# Side-chain substitutions in a nanobody designed against a MazEF toxin

A protein surface that mixes hydrophobic side chains with polar loops poses a double problem: a binder has to cover the nonpolar groups while leaving no buried polar group without a hydrogen-bond partner. The site studied here was such a surface, on the mRNA-degrading endonuclease toxin of a MazEF toxin-antitoxin module from Thermomonosporaceae. The binder was a 122-residue nanobody. All structures and binding outcomes were computed, and none was measured.

Target sequence: MRRGEIWRIKGPLRREHIVLVVGSDALAKMYPTVQVVPIFDPGTARDTLVTVTLPDKPRAGVALVPGVHPVRREDAPLERLGQVDADVMDRVDIALRAVFDL

Starting nanobody: QVQLQESGGGLVQPGGSLTLSCAASGYDDNNIAIGWFRQAPGKENEGVAAILISSGVTTYADSVKGRFTISRDNAKDTVYLRMNSLKPEDTAIYYCASLHVDYEENKLYHYWGQGTQVTVSS

The two are predicted to dock like this:
């Protein structure tokens, strides 16, 4: 799981989830977990300052940046769905700085 | 059910100030953020400012940074948008909105207020 990738993952007691990898690749080599942001269906939600609407490819949805959390790299991954572009990651970075009050 | 009611809109001269209020009720534990959006004539709806419910951290659109301040009074369940140094391009309908997550349905929801008009004109 590398930064900017979209993955389908499985929790121990949960259904499959779709996530965007946001954690540093360098830190991911040092630790068993990597930081990810959950991807949701938009429902009735609109674009916000803390969400990032993803392009249709590789996987449409809305990244909820305040939901950033660690996942275990060896246990969680099921399928790599693709990579988002740098402009998407730039928007995610802006929202991450806001979430962490940086 | 979340209910949002905006107030404080009006007509103001360029360079003036205005404070919007959003009274909110019916919050639940799934409320992630509350904030302000605006829609100017002929333009898309855009996010203006947001505050995260759990941390109190604030964020702003680049176009309003340094001029607008969002704050929240938890005791009154009220969110404010203080707008300073107003420009004609700030003219829009301003909406209060809250963002909620449904983890079981894997969906995001907004609840919206009715909107309040802000007009910046000589």
């Amino acid at each position: 799981m590398r930064r900017g990738e979209i993955w389908r993952i499985k929790g121990p007691l949960r259904r499959e989830h779709i996530v965007l990898v946001v954690g540093s690749d360098a830190l991911a080599k040092m630790y068993p977990t990597v930081q990810v942001v959950p991807i949701f269906d938009p429902g009735t939600a609109r674009d916000t300052l803390v969400t990032v609407t993803l392009p249709d490819k590789p996987r449409a949805g809305v990244a909820l940046v305040p939901g950033v959390h660690p996942v275990r790299r060896e246990d969680a991954p099921l399928e790599r769905l693709g990579q988002v572009d740098a402009d998407v990651m730039d928007r995610v970075d802006i929202a991450l700085r806001a979430v962490f009050d940086l | 059910q979340v209910q949002l009611q905006e107030s404080g809109g009006g007509l103001v001269q360029p360079g003036g100030s205005l404070t919007l209020s959003c009274a909110a009720s019916g919050y639940d534990d799934n409320n992630i953020a509350i904030g302000w959006f605006r829609q100017a004539p002929g333009k898309e709806n855009e996010g203006v400012a947001a505050i995260l419910i759990s941390s109190g951290v604030t964020t702003y659109a680049d176009s309003v940074k340094g001029r607008f301040t969002i704050s929240r009074d938890n005791a009154k369940d009220t969110v404010y948008l203080r707008m300073n140094s107003l420009k004609p391009e700030d003219t829009a309908i301003y909406y209060c909105a809250s963002l909620h997550v449904d983890y079981e349905e894997n969906k995001l929801y907004h609840y919206w207020g009715q909107g309040t008009q802000v007009t910046v004109s000589s």

In the starting model, the nanobody's third complementarity-determining loop (CDR3) lay along the target from Phe40 to Thr48. CDR2 met target Leu49, Pro66 and Ala98, and CDR1 touched target Leu64. Each round made one substitution in the nanobody, working from the best design so far.

## Round 1: His110Gln

The binder bearing His110Gln was predicted to outperform the starting design, and the substitution was carried forward. In CDR3, histidine had contacted target Thr44, Ala45, Arg46 and Thr48. Glutamine kept only the packing against Ala45 and the hydrogen bond to the Arg46 backbone. Binder Tyr103 gained a backbone hydrogen bond to target Arg15, while binder Leu108 lost several interactions. These contacts did not readily explain the gain.

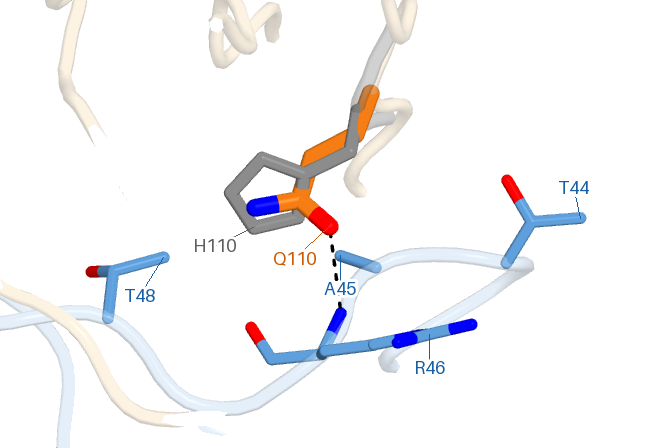
His110Gln beside target Thr44, Ala45, Arg46 and Thr48, with the old side chain gray, the new one orange and target residues blue. Each close-up shows one of several predicted models, with close polar atoms joined by dashes; some don't hold up in repeat predictions, and the text doesn't count them.

## Round 2: Ile32Asp

Ile32Asp was predicted to impair binding severely and was discarded. The CDR1 isoleucine had rested against target Leu64 and Pro66, whereas aspartate found no steady partner. A carboxylate is costly to dehydrate, and these nonpolar side chains presumably offered nothing in return.

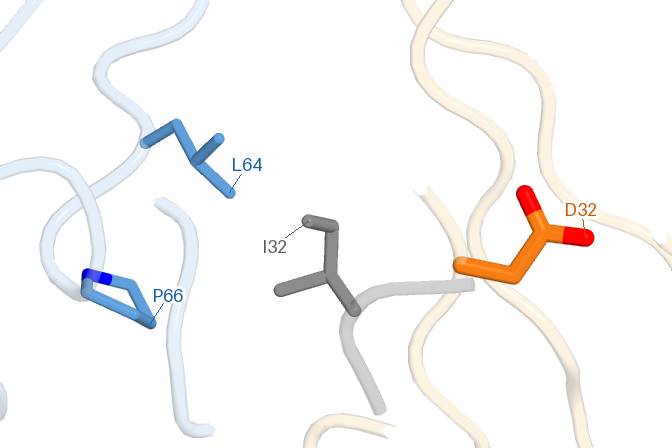
Ile32Asp with target Leu64 and Pro66.

## Round 3: Ala50Ile

When the binder carried Ala50Ile, its predicted affinity rose, and this became the best design so far. The CDR2 alanine had only grazed target Leu49; isoleucine packed against both Leu49 and Val50. Binder Gln110 also gained packing against target Arg46. The larger aliphatic side chain probably filled spare room over a hydrophobic stretch of the target loop.

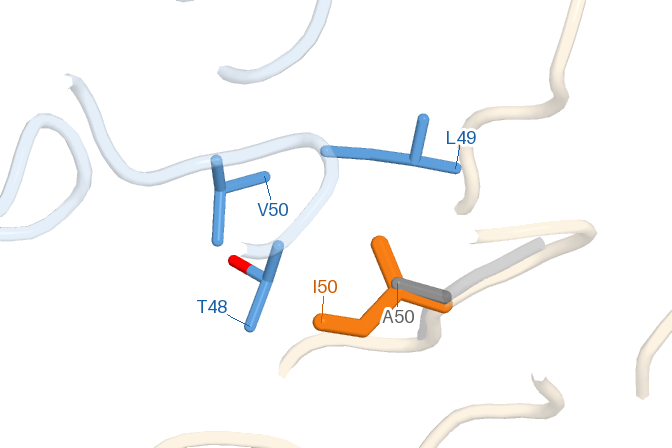
Ala50Ile with target Thr48, Leu49 and Val50.

## Round 4: Gln110His

With Gln110His, the binder was a weaker predicted hit than the best design so far, so glutamine stayed. Both residues packed against target Ala45 and Arg46 and hydrogen-bonded to the Arg46 backbone. Elsewhere, binder Val57 lost target Val99, and binder Lys107 lost target Gly43. The reversion agreed with round 1, although the local contacts again left the preference unexplained.

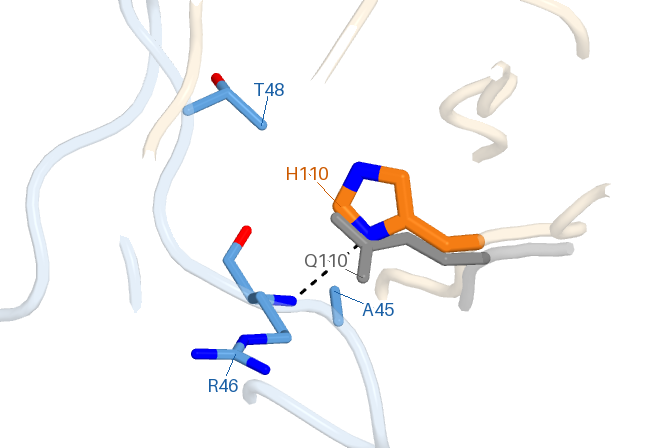
Gln110His with target Ala45, Arg46 and Thr48.

## Round 5: Leu108Asn

Applied to the best design so far, Leu108Asn strongly disfavored modelled binding and was dropped. The CDR3 leucine had lain against target Phe40 and Val62 while its backbone bonded to that of target Asp41. The variant could not be placed reliably on the target, so its contacts were unknown. The polar amide may have removed a hydrophobic anchor.

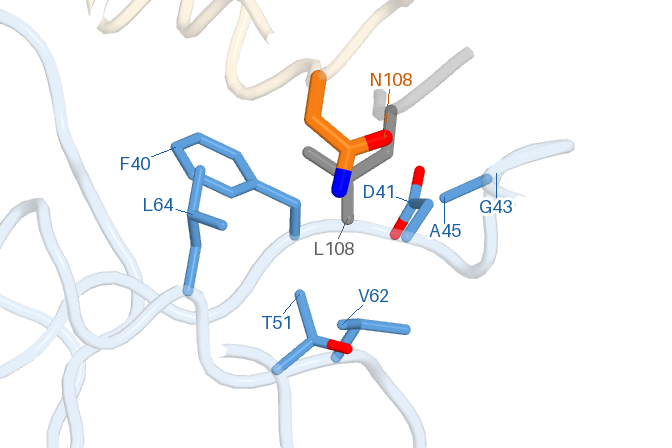
Leu108Asn with target residues including Phe40, Asp41, Val62 and Leu64.

## Round 6: Ile32Leu

The binder bearing Ile32Leu underperformed the best design so far in the predictions and was set aside. Isoleucine had by now been packing against target Pro66, and leucine met Leu64 instead. Binder Leu52 also lost target Val50 and Val99. Together with the aspartate result, this suggested that position 32 needed a particular shape as well as hydrophobicity.

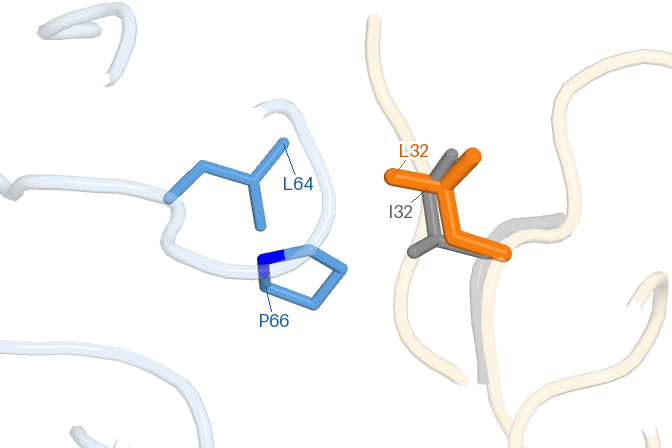
Ile32Leu with target Leu64 and Pro66.

## Round 7: Tyr109Trp

Tyr109Trp was expected to impair binding and was not retained. The CDR3 tyrosine had merely brushed target Ala45, while tryptophan settled against Thr44. However, binder Asn106 lost its hydrogen bond to the target Ile39 backbone, and binder Lys107 lost target Asp41 and Gly43. Accommodating the indole may have unsettled the preceding part of the loop.

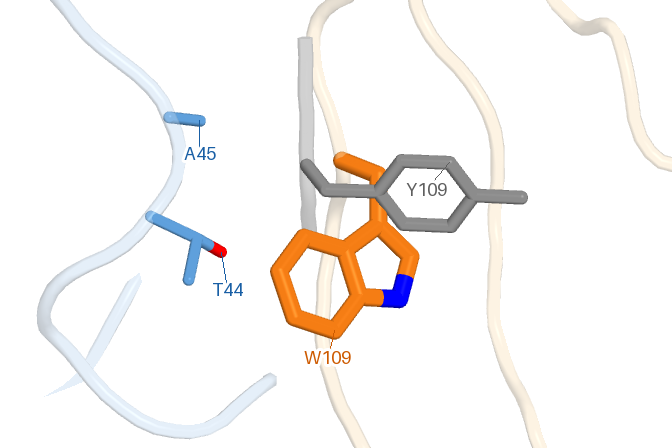
Tyr109Trp with target Thr44 and Ala45.

## Round 8: Leu99Tyr

When the binder carried Leu99Tyr, its computed affinity fell sharply, and leucine was kept. At the base of CDR3, leucine had made only glancing contact with target Thr48, Thr51 and Leu64. Tyrosine packed against Thr51, but binder Leu52 lost target Val50 and Val99, and binder Lys107 lost target Asp41. The ring possibly changed how the whole nanobody sat.

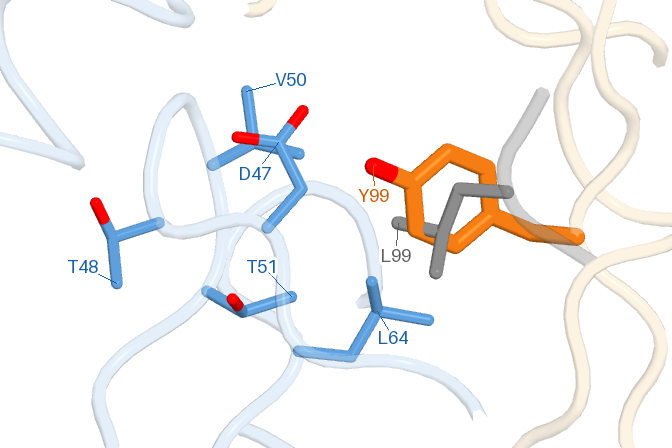
Leu99Tyr with target Asp47, Thr48, Val50, Thr51 and Leu64.

## Round 9: Asn106Met

The Asn106Met binder was a weaker hit than the best design so far in the calculations and was not pursued. Methionine preserved this CDR3 position's packing against target Phe40 and its backbone pairing with Asp41, and it reached target His17. It could not reproduce asparagine's side-chain hydrogen bond to the target Ile39 backbone, which was the likely cost.

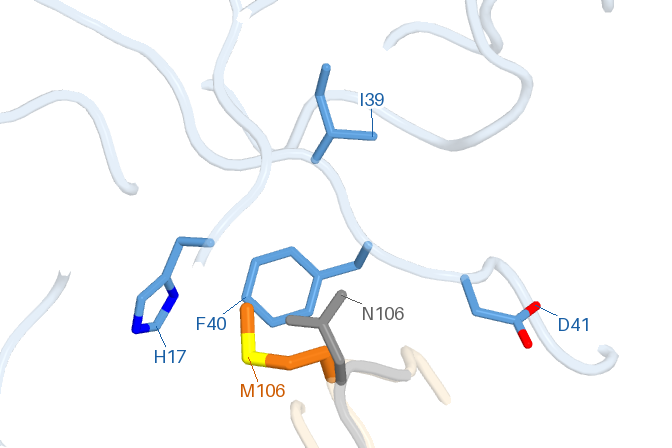
Asn106Met with target His17, Ile39, Phe40 and Asp41.

## Round 10: Leu108Tyr

Introduced into the best design so far, Leu108Tyr heavily disfavored predicted binding and was rejected. Tyrosine retained leucine's contacts and added target Ala45, Thr51 and Leu64. Across the interface, binder Leu52 lost target Val50, and both it and binder Val57 lost target Val99. Extra bulk in CDR3 apparently came at the expense of CDR2 packing.

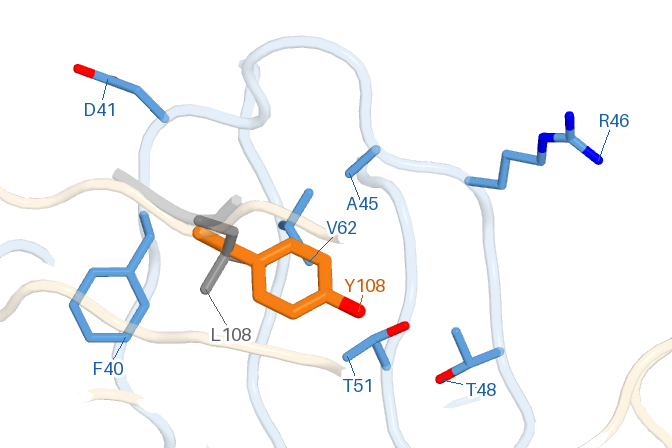
Leu108Tyr with target residues including Phe40, Ala45, Thr51 and Val62.

## Round 11: Val57Ile

The binder bearing Val57Ile was predicted to perform like the best design so far, which remained unchanged. Isoleucine maintained the CDR2 valine's contact with Val99, in a target helix, and extended to target Asp101. The extra carbon seemed to be tolerated without adding anything useful.

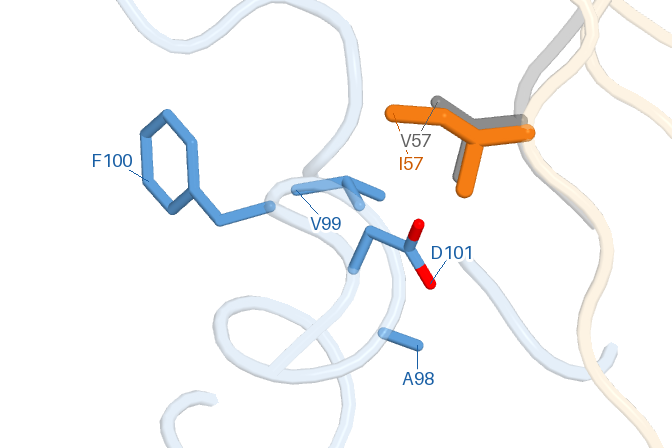
Val57Ile with target Ala98, Val99, Phe100 and Asp101.

## Round 12: Leu52Pro

Leu52Pro greatly impaired modelled binding and was discarded. The CDR2 leucine had bridged target Val50, Pro66 and Val99, whereas proline held no lasting contact. The backbone bond between binder Leu108 and target Asp41 also disappeared. Proline's short reach, its restricted backbone, or both could have been responsible.

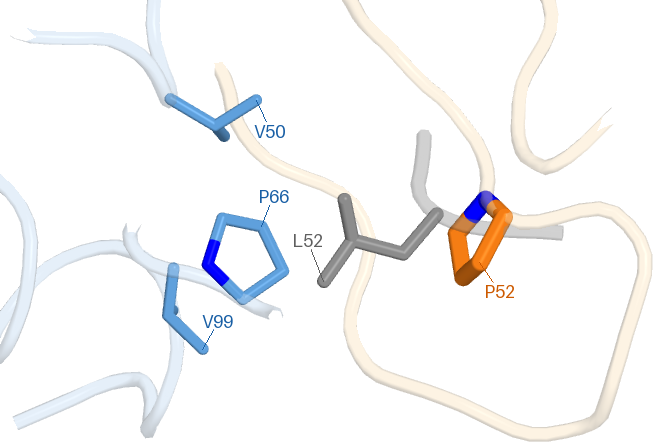
Leu52Pro with target Val50, Pro66 and Val99.

## Round 13: Asn106Tyr

With Asn106Tyr, predicted affinity held steady, and asparagine was retained. Tyrosine packed against target His17, Ile39 and Phe40 and hydrogen-bonded to the Ile18 and Ile39 backbones. The backbone pairing with target Asp41 was lost, as was some CDR2 packing, so gains and losses may have cancelled. Unlike methionine, tyrosine preserved a hydrogen bond to Ile39.

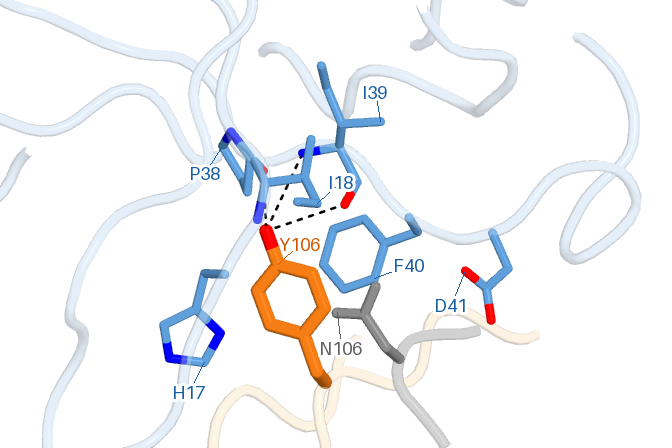
Asn106Tyr with target residues including His17, Ile18, Ile39 and Phe40.

## Round 14: Val57Met

Val57Met gave a weaker predicted hit than the best design so far and was dropped. Methionine lay against target Asp101 instead of Val99, and binder Leu52 lost Val99 too. The long, flexible chain seemed less able than valine or isoleucine to cover that helix residue.

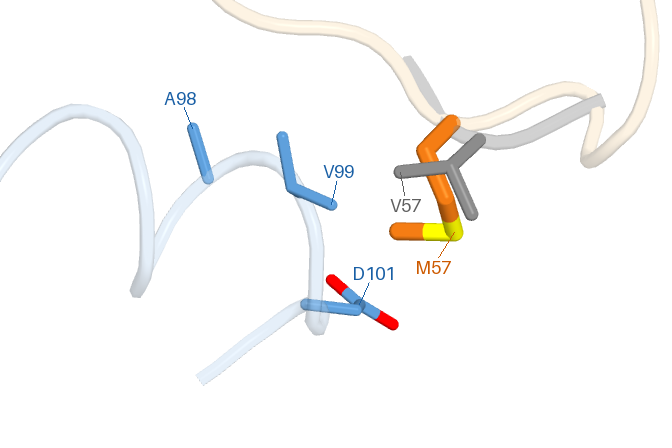
Val57Met with target Ala98, Val99 and Asp101.

## Round 15: Val57Lys

Applied to the best design so far, Val57Lys strongly disfavored computed binding and was not kept. Lysine contacted target Phe100 in place of Val99 and formed no salt bridge with the neighboring Asp101. Binder Leu52 again lost target Val99, and binder Gln110 lost its packing against target Arg46. An unpaired charge beside a hydrophobic patch may have compounded the loss seen with methionine.

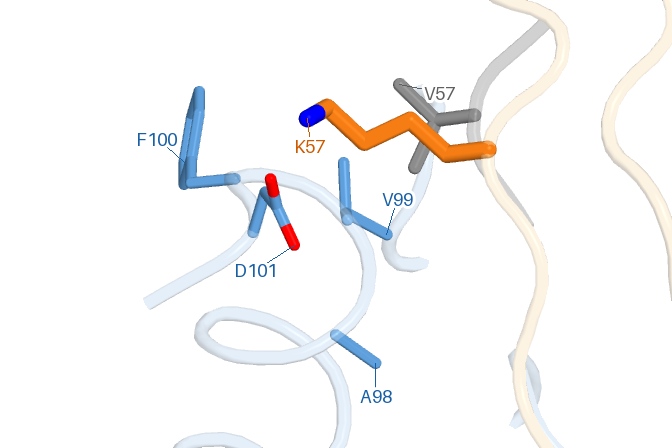
Val57Lys with target Ala98, Val99, Phe100 and Asp101.

## Round 16: Leu99Phe

The binder bearing Leu99Phe was predicted to fall far short of the best design so far and was rejected. Where leucine had touched lightly, phenylalanine packed against target Thr48, Val50 and Thr51. New polar contacts included a salt bridge from binder Lys65 to target Asp101, but binder Ile50 lost target Leu49, and binder Leu52 lost target Val50 and Val99. The resemblance to Leu99Tyr implicated aromatic bulk rather than the hydroxyl.

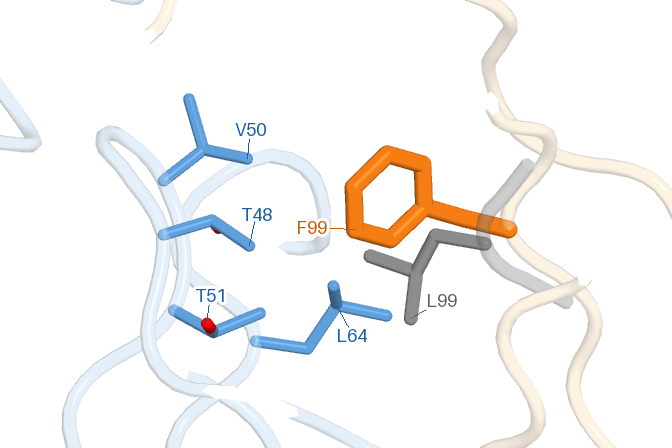
Leu99Phe with target Thr48, Val50, Thr51 and Leu64.

## The resulting design

The best design overall was His110Gln + Ala50Ile, which was predicted to bind far better than the starting nanobody and had a confidently modelled interface.

Final sequence: QVQLQESGGGLVQPGGSLTLSCAASGYDDNNIAIGWFRQAPGKENEGVAIILISSGVTTYADSVKGRFTISRDNAKDTVYLRMNSLKPEDTAIYYCASLHVDYEENKLYQYWGQGTQVTVSS

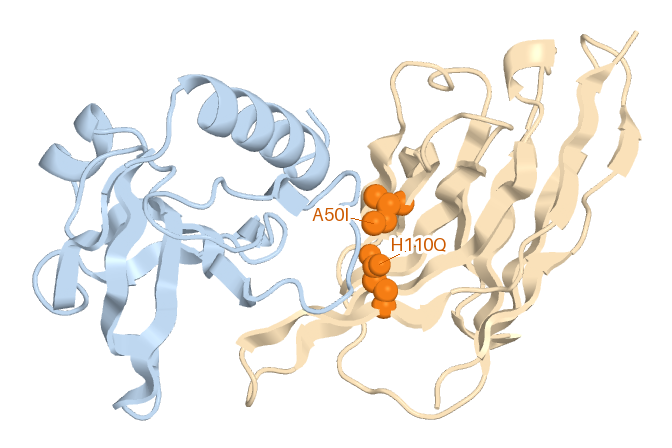
The whole final complex, with the target pale blue, the binder pale orange and the side chains from His110Gln + Ala50Ile as orange spheres.

## What the target wanted from a binder

The predictions favored closely fitted aliphatic side chains over target Leu49, Val50, Pro66 and Val99. The binder supplied these through Ile32, Ile50, Leu52 and a β-branched valine or isoleucine at 57. Along the target's Ile39 to Arg46 segment, they favored binder Leu108 against target Phe40 and Val62, asparagine or tyrosine at 106 to hydrogen-bond to the target Ile39 backbone, and glutamine over histidine at 110. Binder Phe37, Thr59, Val101, Tyr103, Lys107 and Trp112 also made contacts, but were never varied.

The predictions disfavored charge at binder positions 32 and 57, as tested with aspartate and lysine respectively, along with proline at 52 and a small amide at 108. Hydrophobicity alone was insufficient, as leucine at 32 and methionine at 57 or 106 indicated. Aromatic rings at 99 or 108 and a larger ring at 109 were also best avoided: each added local contacts while others were lost elsewhere. Enlargement improved predicted binding only at position 50, where isoleucine reached nonpolar target residues and left the rest of the interface intact.